Antibody Fv substitutions against a DUF985 domain-containing protein

The binder, an antibody Fv, covers a largely hydrophobic surface of a DUF985 domain-containing protein from Micrococcales, formed by strands, adjoining loops and a helix near the C-terminus. All structures and binding effects here are computed estimates, not measurements.

Target sequence: MRTAEQIIAELKMKPIPGEGAWFVEGPRTQELSSILVLLTSAADGFSAMHQLEIDEGWQWLEGAPAALLRLKESPRRNHGTLTLLSAQRRQMLVRRGVWQGAATMGDWTLLSCWCSPAYRPQHFTLGERDDLTGKFPEYAAEIAALTRP

Starting design: VH: EVQLQESGPSLVKPSQTLSLTCSVTGDSILFVSWSWIRKFPGNKLEYMGYISDSGMKNYHPSLKSRISITRDTSKNQHYLQLSSVTTEDTATYYCANRYLDYWGEGTLVTVSA VL: DIVLTQSPATLSVTPGDSVSLSCRASQSVFLGLHWYQQKSHESPRLLIKYAEDLDSGIPSRFSGSGSGTDFTLSINSVETEDFGMYFCQQDFNKPKTFGGGTKLEIK

Here is the predicted structure of the unmutated complex.
Amino acid sequence: MRTAEQIIAELKMKPIPGEGAWFVEGPRTQELSSILVLLTSAADGFSAMHQLEIDEGWQWLEGAPAALLRLKESPRRNHGTLTLLSAQRRQMLVRRGVWQGAATMGDWTLLSCWCSPAYRPQHFTLGERDDLTGKFPEYAAEIAALTRP
Amino acid sequence: EVQLQESGPSLVKPSQTLSLTCSVTGDSILFVSWSWIRKFPGNKLEYMGYISDSGMKNYHPSLKSRISITRDTSKNQHYLQLSSVTTEDTATYYCANRYLDYWGEGTLVTVSA
Amino acid sequence: DIVLTQSPATLSVTPGDSVSLSCRASQSVFLGLHWYQQKSHESPRLLIKYAEDLDSGIPSRFSGSGSGTDFTLSINSVETEDFGMYFCQQDFNKPKTFGGGTKLEIK
Repeated sequence: MRTAEQIIAELKMKPIPGEGAWFVEGPRTQELSSILVLLTSAADGFSAMHQLEIDEGWQWLEGAPAALLRLKESPRRNHGTLTLLSAQRRQMLVRRGVWQGAATMGDWTLLSCWCSPAYRPQHFTLGERDDLTGKFPEYAAEIAALTRP
Repeated sequence: EVQLQESGPSLVKPSQTLSLTCSVTGDSILFVSWSWIRKFPGNKLEYMGYISDSGMKNYHPSLKSRISITRDTSKNQHYLQLSSVTTEDTATYYCANRYLDYWGEGTLVTVSA
Repeated sequence: DIVLTQSPATLSVTPGDSVSLSCRASQSVFLGLHWYQQKSHESPRLLIKYAEDLDSGIPSRFSGSGSGTDFTLSINSVETEDFGMYFCQQDFNKPKTFGGGTKLEIK
């Protein structure tokens, strides 16, 4: 089984600015964009909590399962969900406006992520620990694990 | 189907080295991480460590100075050595696979003078 | 090390009762919490992986729930074959650790 370092070198992956984890560009049009993402167990290897102004699909490809945290603000009640992405549950759509973050449950997880419309940097907002914990107190521990000081 | 069987002495004297063998059938030792776990009197389980499919080793910090896990891929076997044993090392010892969903039958090792 | 605290330590029940066993982690293990059964003179048997996923061949009366730090194993209508020890185990952080166990015994 390949190591995370071998995969990064093999696919020529780069760090994702702000978010963490590793990526490489995939197919892109004006309506659709994609990347491959590698989550690792290192401190810089998780996908920090962030929010997009566009929809993003997550697709598990290989490796350990990944835990995907989704936190949704709602006028009636804020709520969150942890979902396991794996060979048994490969895909998840995260709708725009939903906070999202992910960690591998093992040494590494390789994923494909797709955005519609095509991703641009102005769509991205990095979550802040204290702000998210205030809005979602029942997930304080998970938010701490999926944010950087 | 994967089968694991522990073997070795059931009685070890204090200060000696406990040595156990795990024999694996139905799978290749080269492609699976193998673990050792022990269960003390009183039902306490302790994960002792593993050897990975690449041969890398990881040990519980409390055992690091006394434990060695090795393997022989040509024999489909992996081995536990625990040095300087005391009566507190009396336990049932299990080998298991990477995901801890296949366990050997376990072997009781008593450390007694 | 992540400490897993199981409660109650012992649960005495009559066949047919439904029960819940608790496992609490000292820090979040996300979904990396697994449940094992060990009957007298047997090896541990995996029941539930990743908090709620039943292992192959496990009866549907067993279910798991929870995430993060609080996890529950439920047995709907306990059968005589279910008596024994139940352990939770985490593998999110190294070293892998087990809970102290819950003994399910006949009343």

Binder residues are marked HC (heavy chain) or LC (light chain) and numbered sequentially along each chain; unmarked residues belong to the target. Each candidate is made from, and compared with, the best design so far.

1. HC D53Y in CDR-H2 is paired with LC N93T in CDR-L3. HC Asp53 only grazes Met1, and LC Asn93 has no stable contact. Should these substitutions be made, recognition of the target is predicted to deteriorate sharply. No reliable binding pose emerges, which the sparse original contacts do not explain.

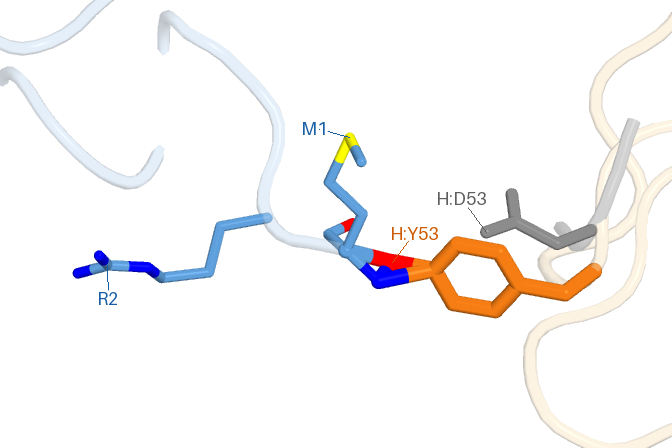
HC D53Y beside target Met1 and Arg2, with the old side chain gray, the new one orange and target residues blue. Each close-up shows one of several predicted models, with close polar atoms joined by dashes; the text goes by what most predictions agree on, which may be fewer bonds.

2. HC D53Y is combined with HC R98Y in CDR-H3. Both original residues merely brush Met1. Our model estimates that the pair greatly diminishes binding. The complex cannot be placed with confidence. Tyrosine at HC 53, shared with candidate 1, may be poorly tolerated, but it is not tested alone.

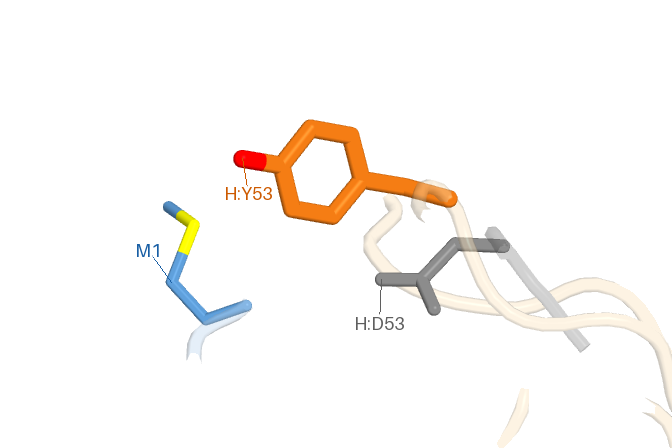
HC D53Y beside target Met1.

3. LC S28P alters a CDR-L1 serine that rests against Ala141 and Glu142 and hydrogen-bonds to the latter. LC D53E lengthens a CDR-L2 aspartate that skims Leu84. Here is what the pair is expected to do: it lowers affinity substantially. No dependable pose remains. Proline cannot donate a hydrogen bond and restricts the backbone, either of which could unsettle the loop.

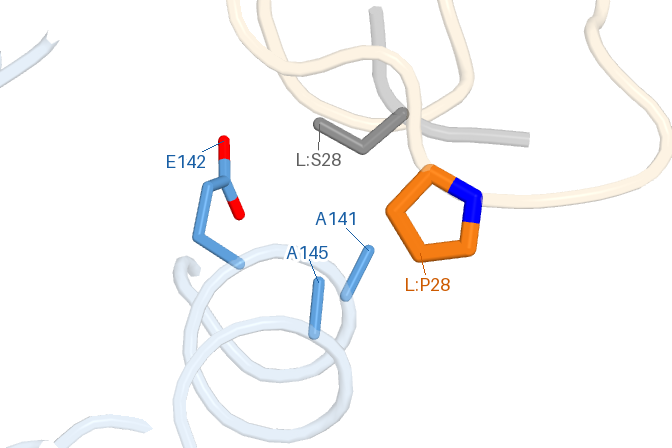
LC S28P with target Ala141, Glu142 and Ala145.

4. HC V32R changes a CDR-H1 residue with no persistent contact, while LC L31F changes a CDR-L1 leucine lying on Leu82, Thr83 and Leu84. On the matter of this pair, predicted binding improves greatly, and both substitutions are carried forward. LC Phe31 keeps the leucine's contacts and also reaches Ala67 and Met105, although LC Tyr50 leaves Leu84. HC Arg32 forms no stable contact. The broader ring plausibly covers the hydrophobic strands better, but its effect is not isolated.

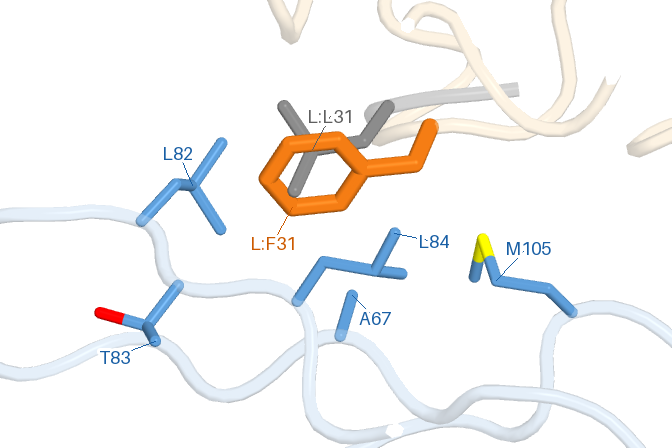
LC L31F with target Ala67, Leu82, Thr83, Leu84 and Met105.

5. LC F31L restores leucine in place of the ring spanning Ala67, Leu82, Thr83, Leu84 and Met105. LC F92Y adds a hydroxyl to a CDR-L3 ring resting on Met105. The change seems to hurt predicted binding. LC Leu31 no longer reaches Ala67 or Met105, while LC Tyr92 stays on Met105. LC Tyr50 regains Leu84, and HC Asp53 settles against Met1 and hydrogen-bonds to its backbone, evidently without compensating. This supports phenylalanine at LC 31, though the added hydroxyl may also carry a cost.

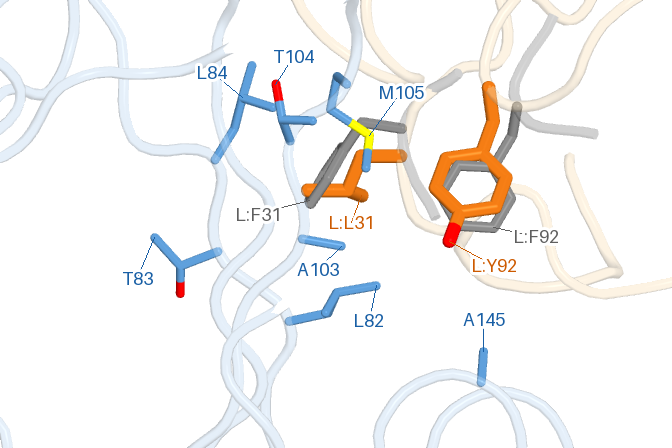
LC F31L and LC F92Y with target Leu82, Thr83, Leu84, Ala103, Thr104, Met105 and Ala145.

6. HC R98N, LC S28R and LC F92L are made together. In the best design so far, HC Arg98 forms a salt bridge with Asp107, LC Ser28 contacts Ala141 and hydrogen-bonds to Glu142, and LC Phe92 lies on Met105. If these are applied, computed binding goes down steeply. The pose becomes uncertain. Lost charge pairing, crowding at the helix and reduced cover of Met105 are all possible causes.

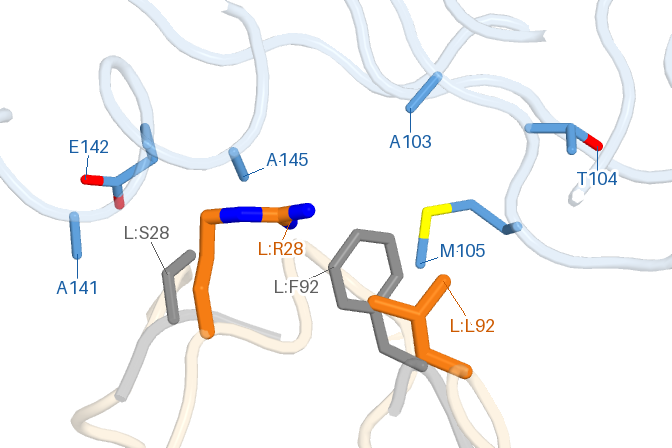
LC S28R and LC F92L with target Ala103, Thr104, Met105, Ala141, Glu142 and Ala145.

7. LC F31Y, LC Y50Q and LC F92W alter the aromatic residues around Met105. All contact it, with LC Phe31 also covering Ala67 and Leu82 to Leu84, and LC Tyr50 of CDR-L2 meeting Pro65. Should these be made, recognition is expected to deteriorate markedly. No convincing pose is found. Added polarity and a larger ring may fit this nonpolar surface poorly.

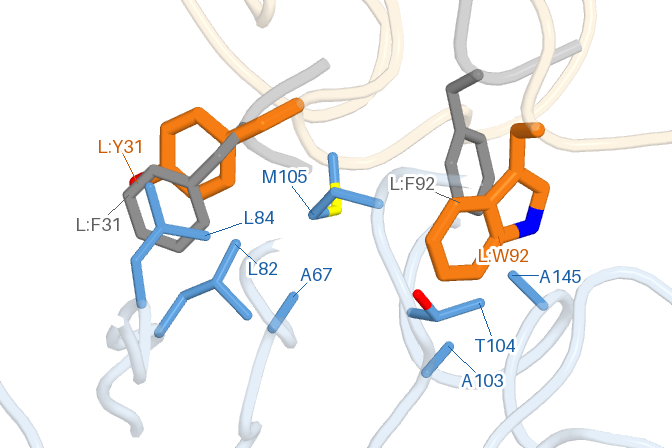
LC F31Y and LC F92W with target Ala67, Leu82, Leu84, Ala103, Thr104, Met105 and Ala145.

8. LC S28N replaces the serine at Ala141 and Glu142, and LC G32D replaces a CDR-L1 glycine in slight contact with Met105. Our model estimates that this pair strongly diminishes binding. The binder has no well-defined placement. Aspartate would put charge beside a hydrophobic residue, and asparagine may not reproduce the serine's hydrogen-bond geometry.

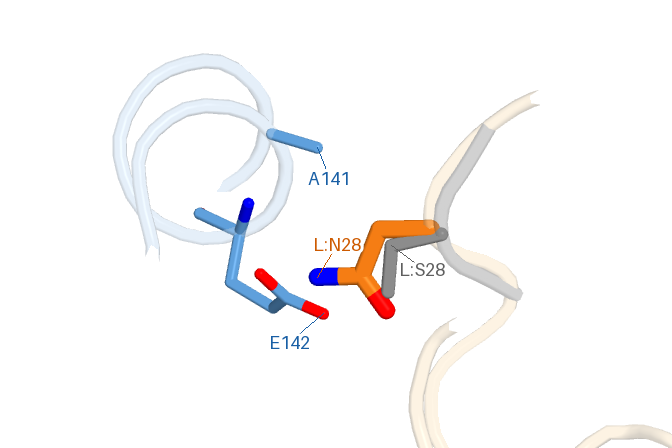
LC S28N with target Ala141 and Glu142, the variant superimposed on the earlier design's pose.

9. HC L30R and HC F31R in CDR-H1 accompany LC D91S in CDR-L3. None of the original residues contacts the target consistently. Here is the modelled effect: the set raises affinity, and all three substitutions are retained. The arginines make no stable contact, and LC Ser91 only brushes Met105, so contacts explain little. Removing a carboxylate near the methionine may help, as may greater positive charge against an acidic target.

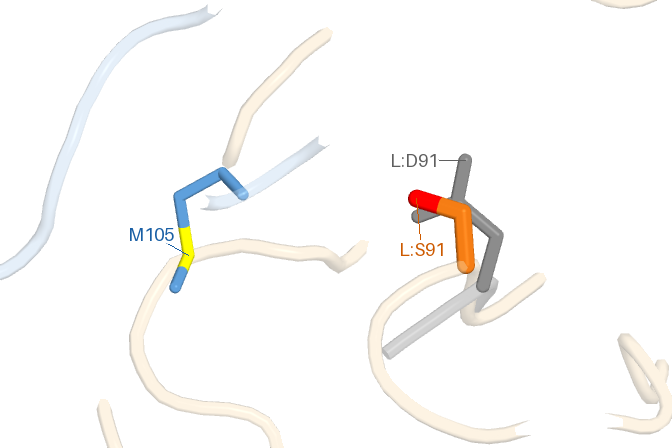
LC D91S beside target Met105.

10. LC F30M and LC F31A replace adjacent CDR-L1 rings. LC Phe30 lies against Ala67, Leu82, Met105, Glu142, Ala145 and Leu146, and LC Phe31 here covers Ala67 and Leu82 to Leu84. With this pair, predicted binding suffers severely. No trustworthy pose results. Flexible methionine and small alanine probably cannot replace the broad packing surfaces of the rings.

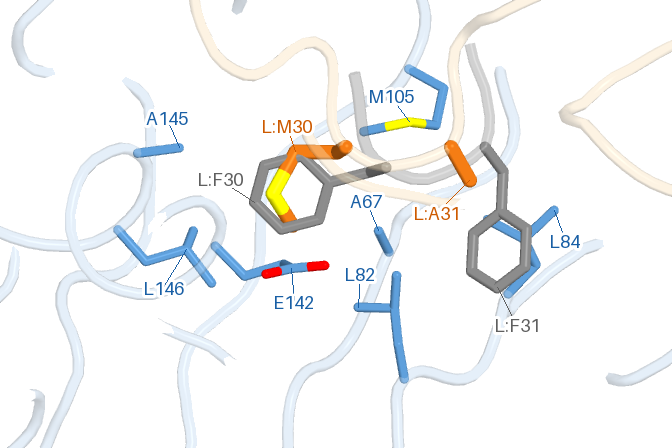
LC F30M and LC F31A with target Ala67, Leu82, Leu84, Met105, Glu142, Ala145 and Leu146.

11. LC F30E, LC Y50S and LC F92Y change, respectively, the ring between the target's strands and helix, the ring on Pro65 and Met105, and the other ring on Met105. The change seems to hurt considerably in the prediction. The pose is unresolved. Glutamate would sit among nonpolar residues and near the like-charged Glu142, while serine offers little packing surface.

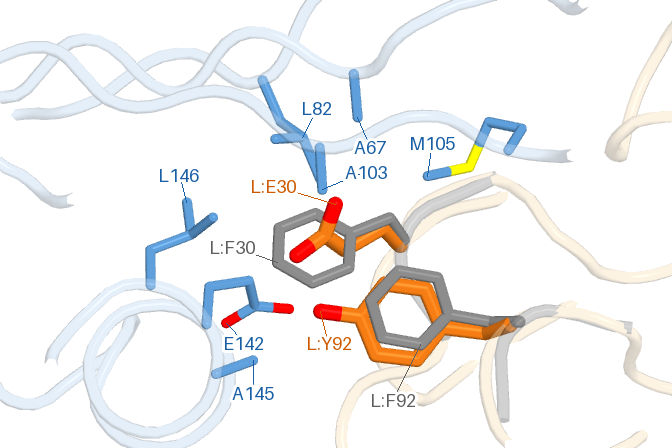
LC F30E and LC F92Y with target Ala67, Leu82, Ala103, Met105, Glu142, Ala145 and Leu146, the variant overlaid on the earlier design's pose.

12. HC R98N replaces the salt-bridge partner of Asp107, and LC F30A truncates the ring that links Ala67, Leu82 and Met105 to the helix. If both are applied, binding is predicted to go down sharply. No reliable complex is obtained. Loss of the charge pair, an unfilled hydrophobic recess, or both could be responsible.

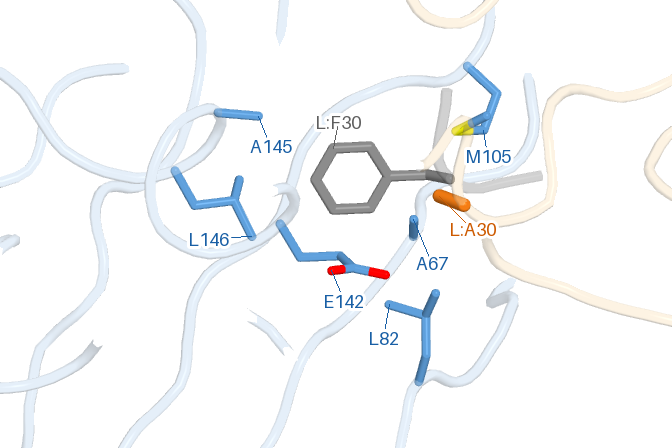
LC F30A with target Ala67, Leu82, Met105, Glu142, Ala145 and Leu146.

13. HC M56D changes a CDR-H2 methionine without lasting contacts, and LC D53I changes an aspartate that now skims Gln88. Should these be made, recognition is predicted to improve, and both are carried forward. LC Ile53 nestles against Leu84 and Gln88, and LC Glu52 also gains Leu84, while LC Ser28 loses Ala141. HC Asp56 has no stable contact. A nonpolar side chain probably suits Leu84 better than an acidic one, consistent with candidate 3, although neither candidate isolates this position.

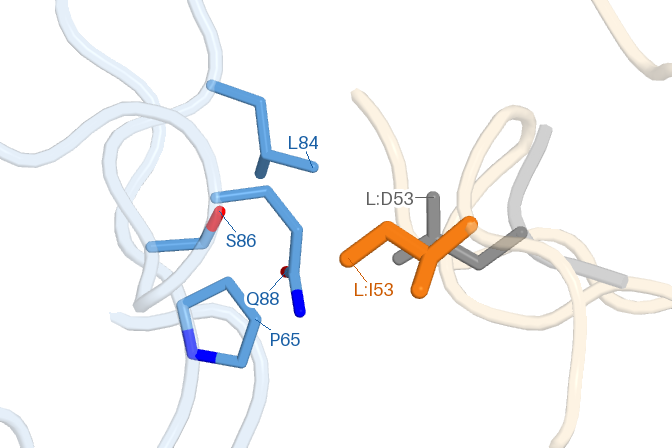
LC D53I with target Pro65, Leu84, Ser86 and Gln88.

14. LC F31T, LC S91R and LC F92W surround Met105. LC Phe31 contacts it along with Ala67 and Leu82 to Leu84, LC Ser91 grazes it, and LC Phe92 rests on it. Our model estimates that the set greatly diminishes binding. No credible pose remains. Threonine likely covers too little of the strands, while arginine and tryptophan may crowd the methionine.

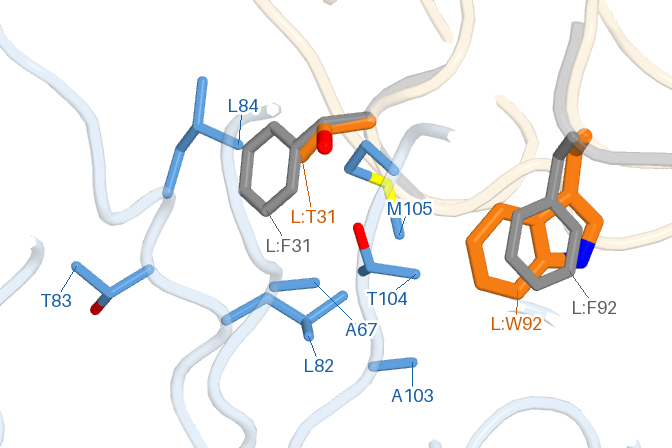
LC F31T and LC F92W with target Ala67, Leu82, Thr83, Leu84, Ala103, Thr104 and Met105, the variant superimposed on the earlier design's pose.

Candidate 13 is the best design overall, with a confidently modelled interface and far better predicted binding than the start. It carries HC L30R, F31R, V32R and M56D, and LC L31F, D53I and D91S.

Final design: VH: EVQLQESGPSLVKPSQTLSLTCSVTGDSIRRRSWSWIRKFPGNKLEYMGYISDSGDKNYHPSLKSRISITRDTSKNQHYLQLSSVTTEDTATYYCANRYLDYWGEGTLVTVSA VL: DIVLTQSPATLSVTPGDSVSLSCRASQSVFFGLHWYQQKSHESPRLLIKYAEILDSGIPSRFSGSGSGTDFTLSINSVETEDFGMYFCQQSFNKPKTFGGGTKLEIK

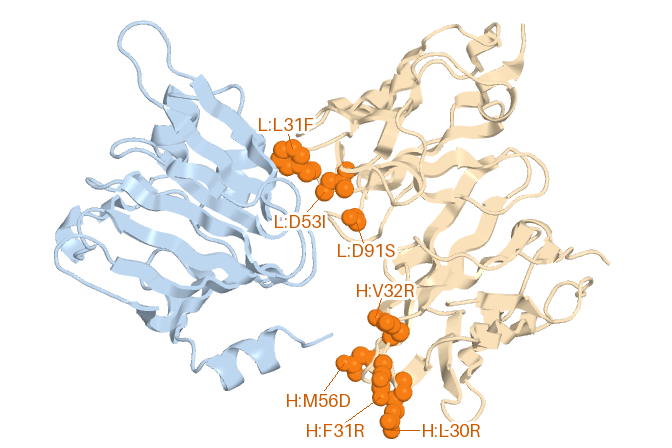
The final complex, with the target pale blue, the binder pale orange and side chains that differ from the start as orange spheres.

The predictions favor a hydrophobic center supplied by the light chain: phenylalanine at LC 30 between the strands and helix, phenylalanine at LC 31 across Ala67, Leu82 to Leu84 and Met105, and LC Tyr50 and LC Phe92 around Met105. Small, neutral residues at LC 32 and LC 91 suit the edge of that methionine, and nonpolar isoleucine at LC 53 suits Leu84 and Gln88. Polar contacts complete the rim. LC Ser28 hydrogen-bonds to Glu142, LC Glu52 forms a salt bridge with Arg89, and Asp107 receives a salt bridge from HC Arg98 and a hydrogen bond from HC Tyr99.

The predictions disfavor shrinking, enlarging or adding polarity to the central rings, replacing LC Ser28 or HC Arg98, and placing tyrosine at HC 53. Because every candidate combines substitutions, each of these preferences remains an inference.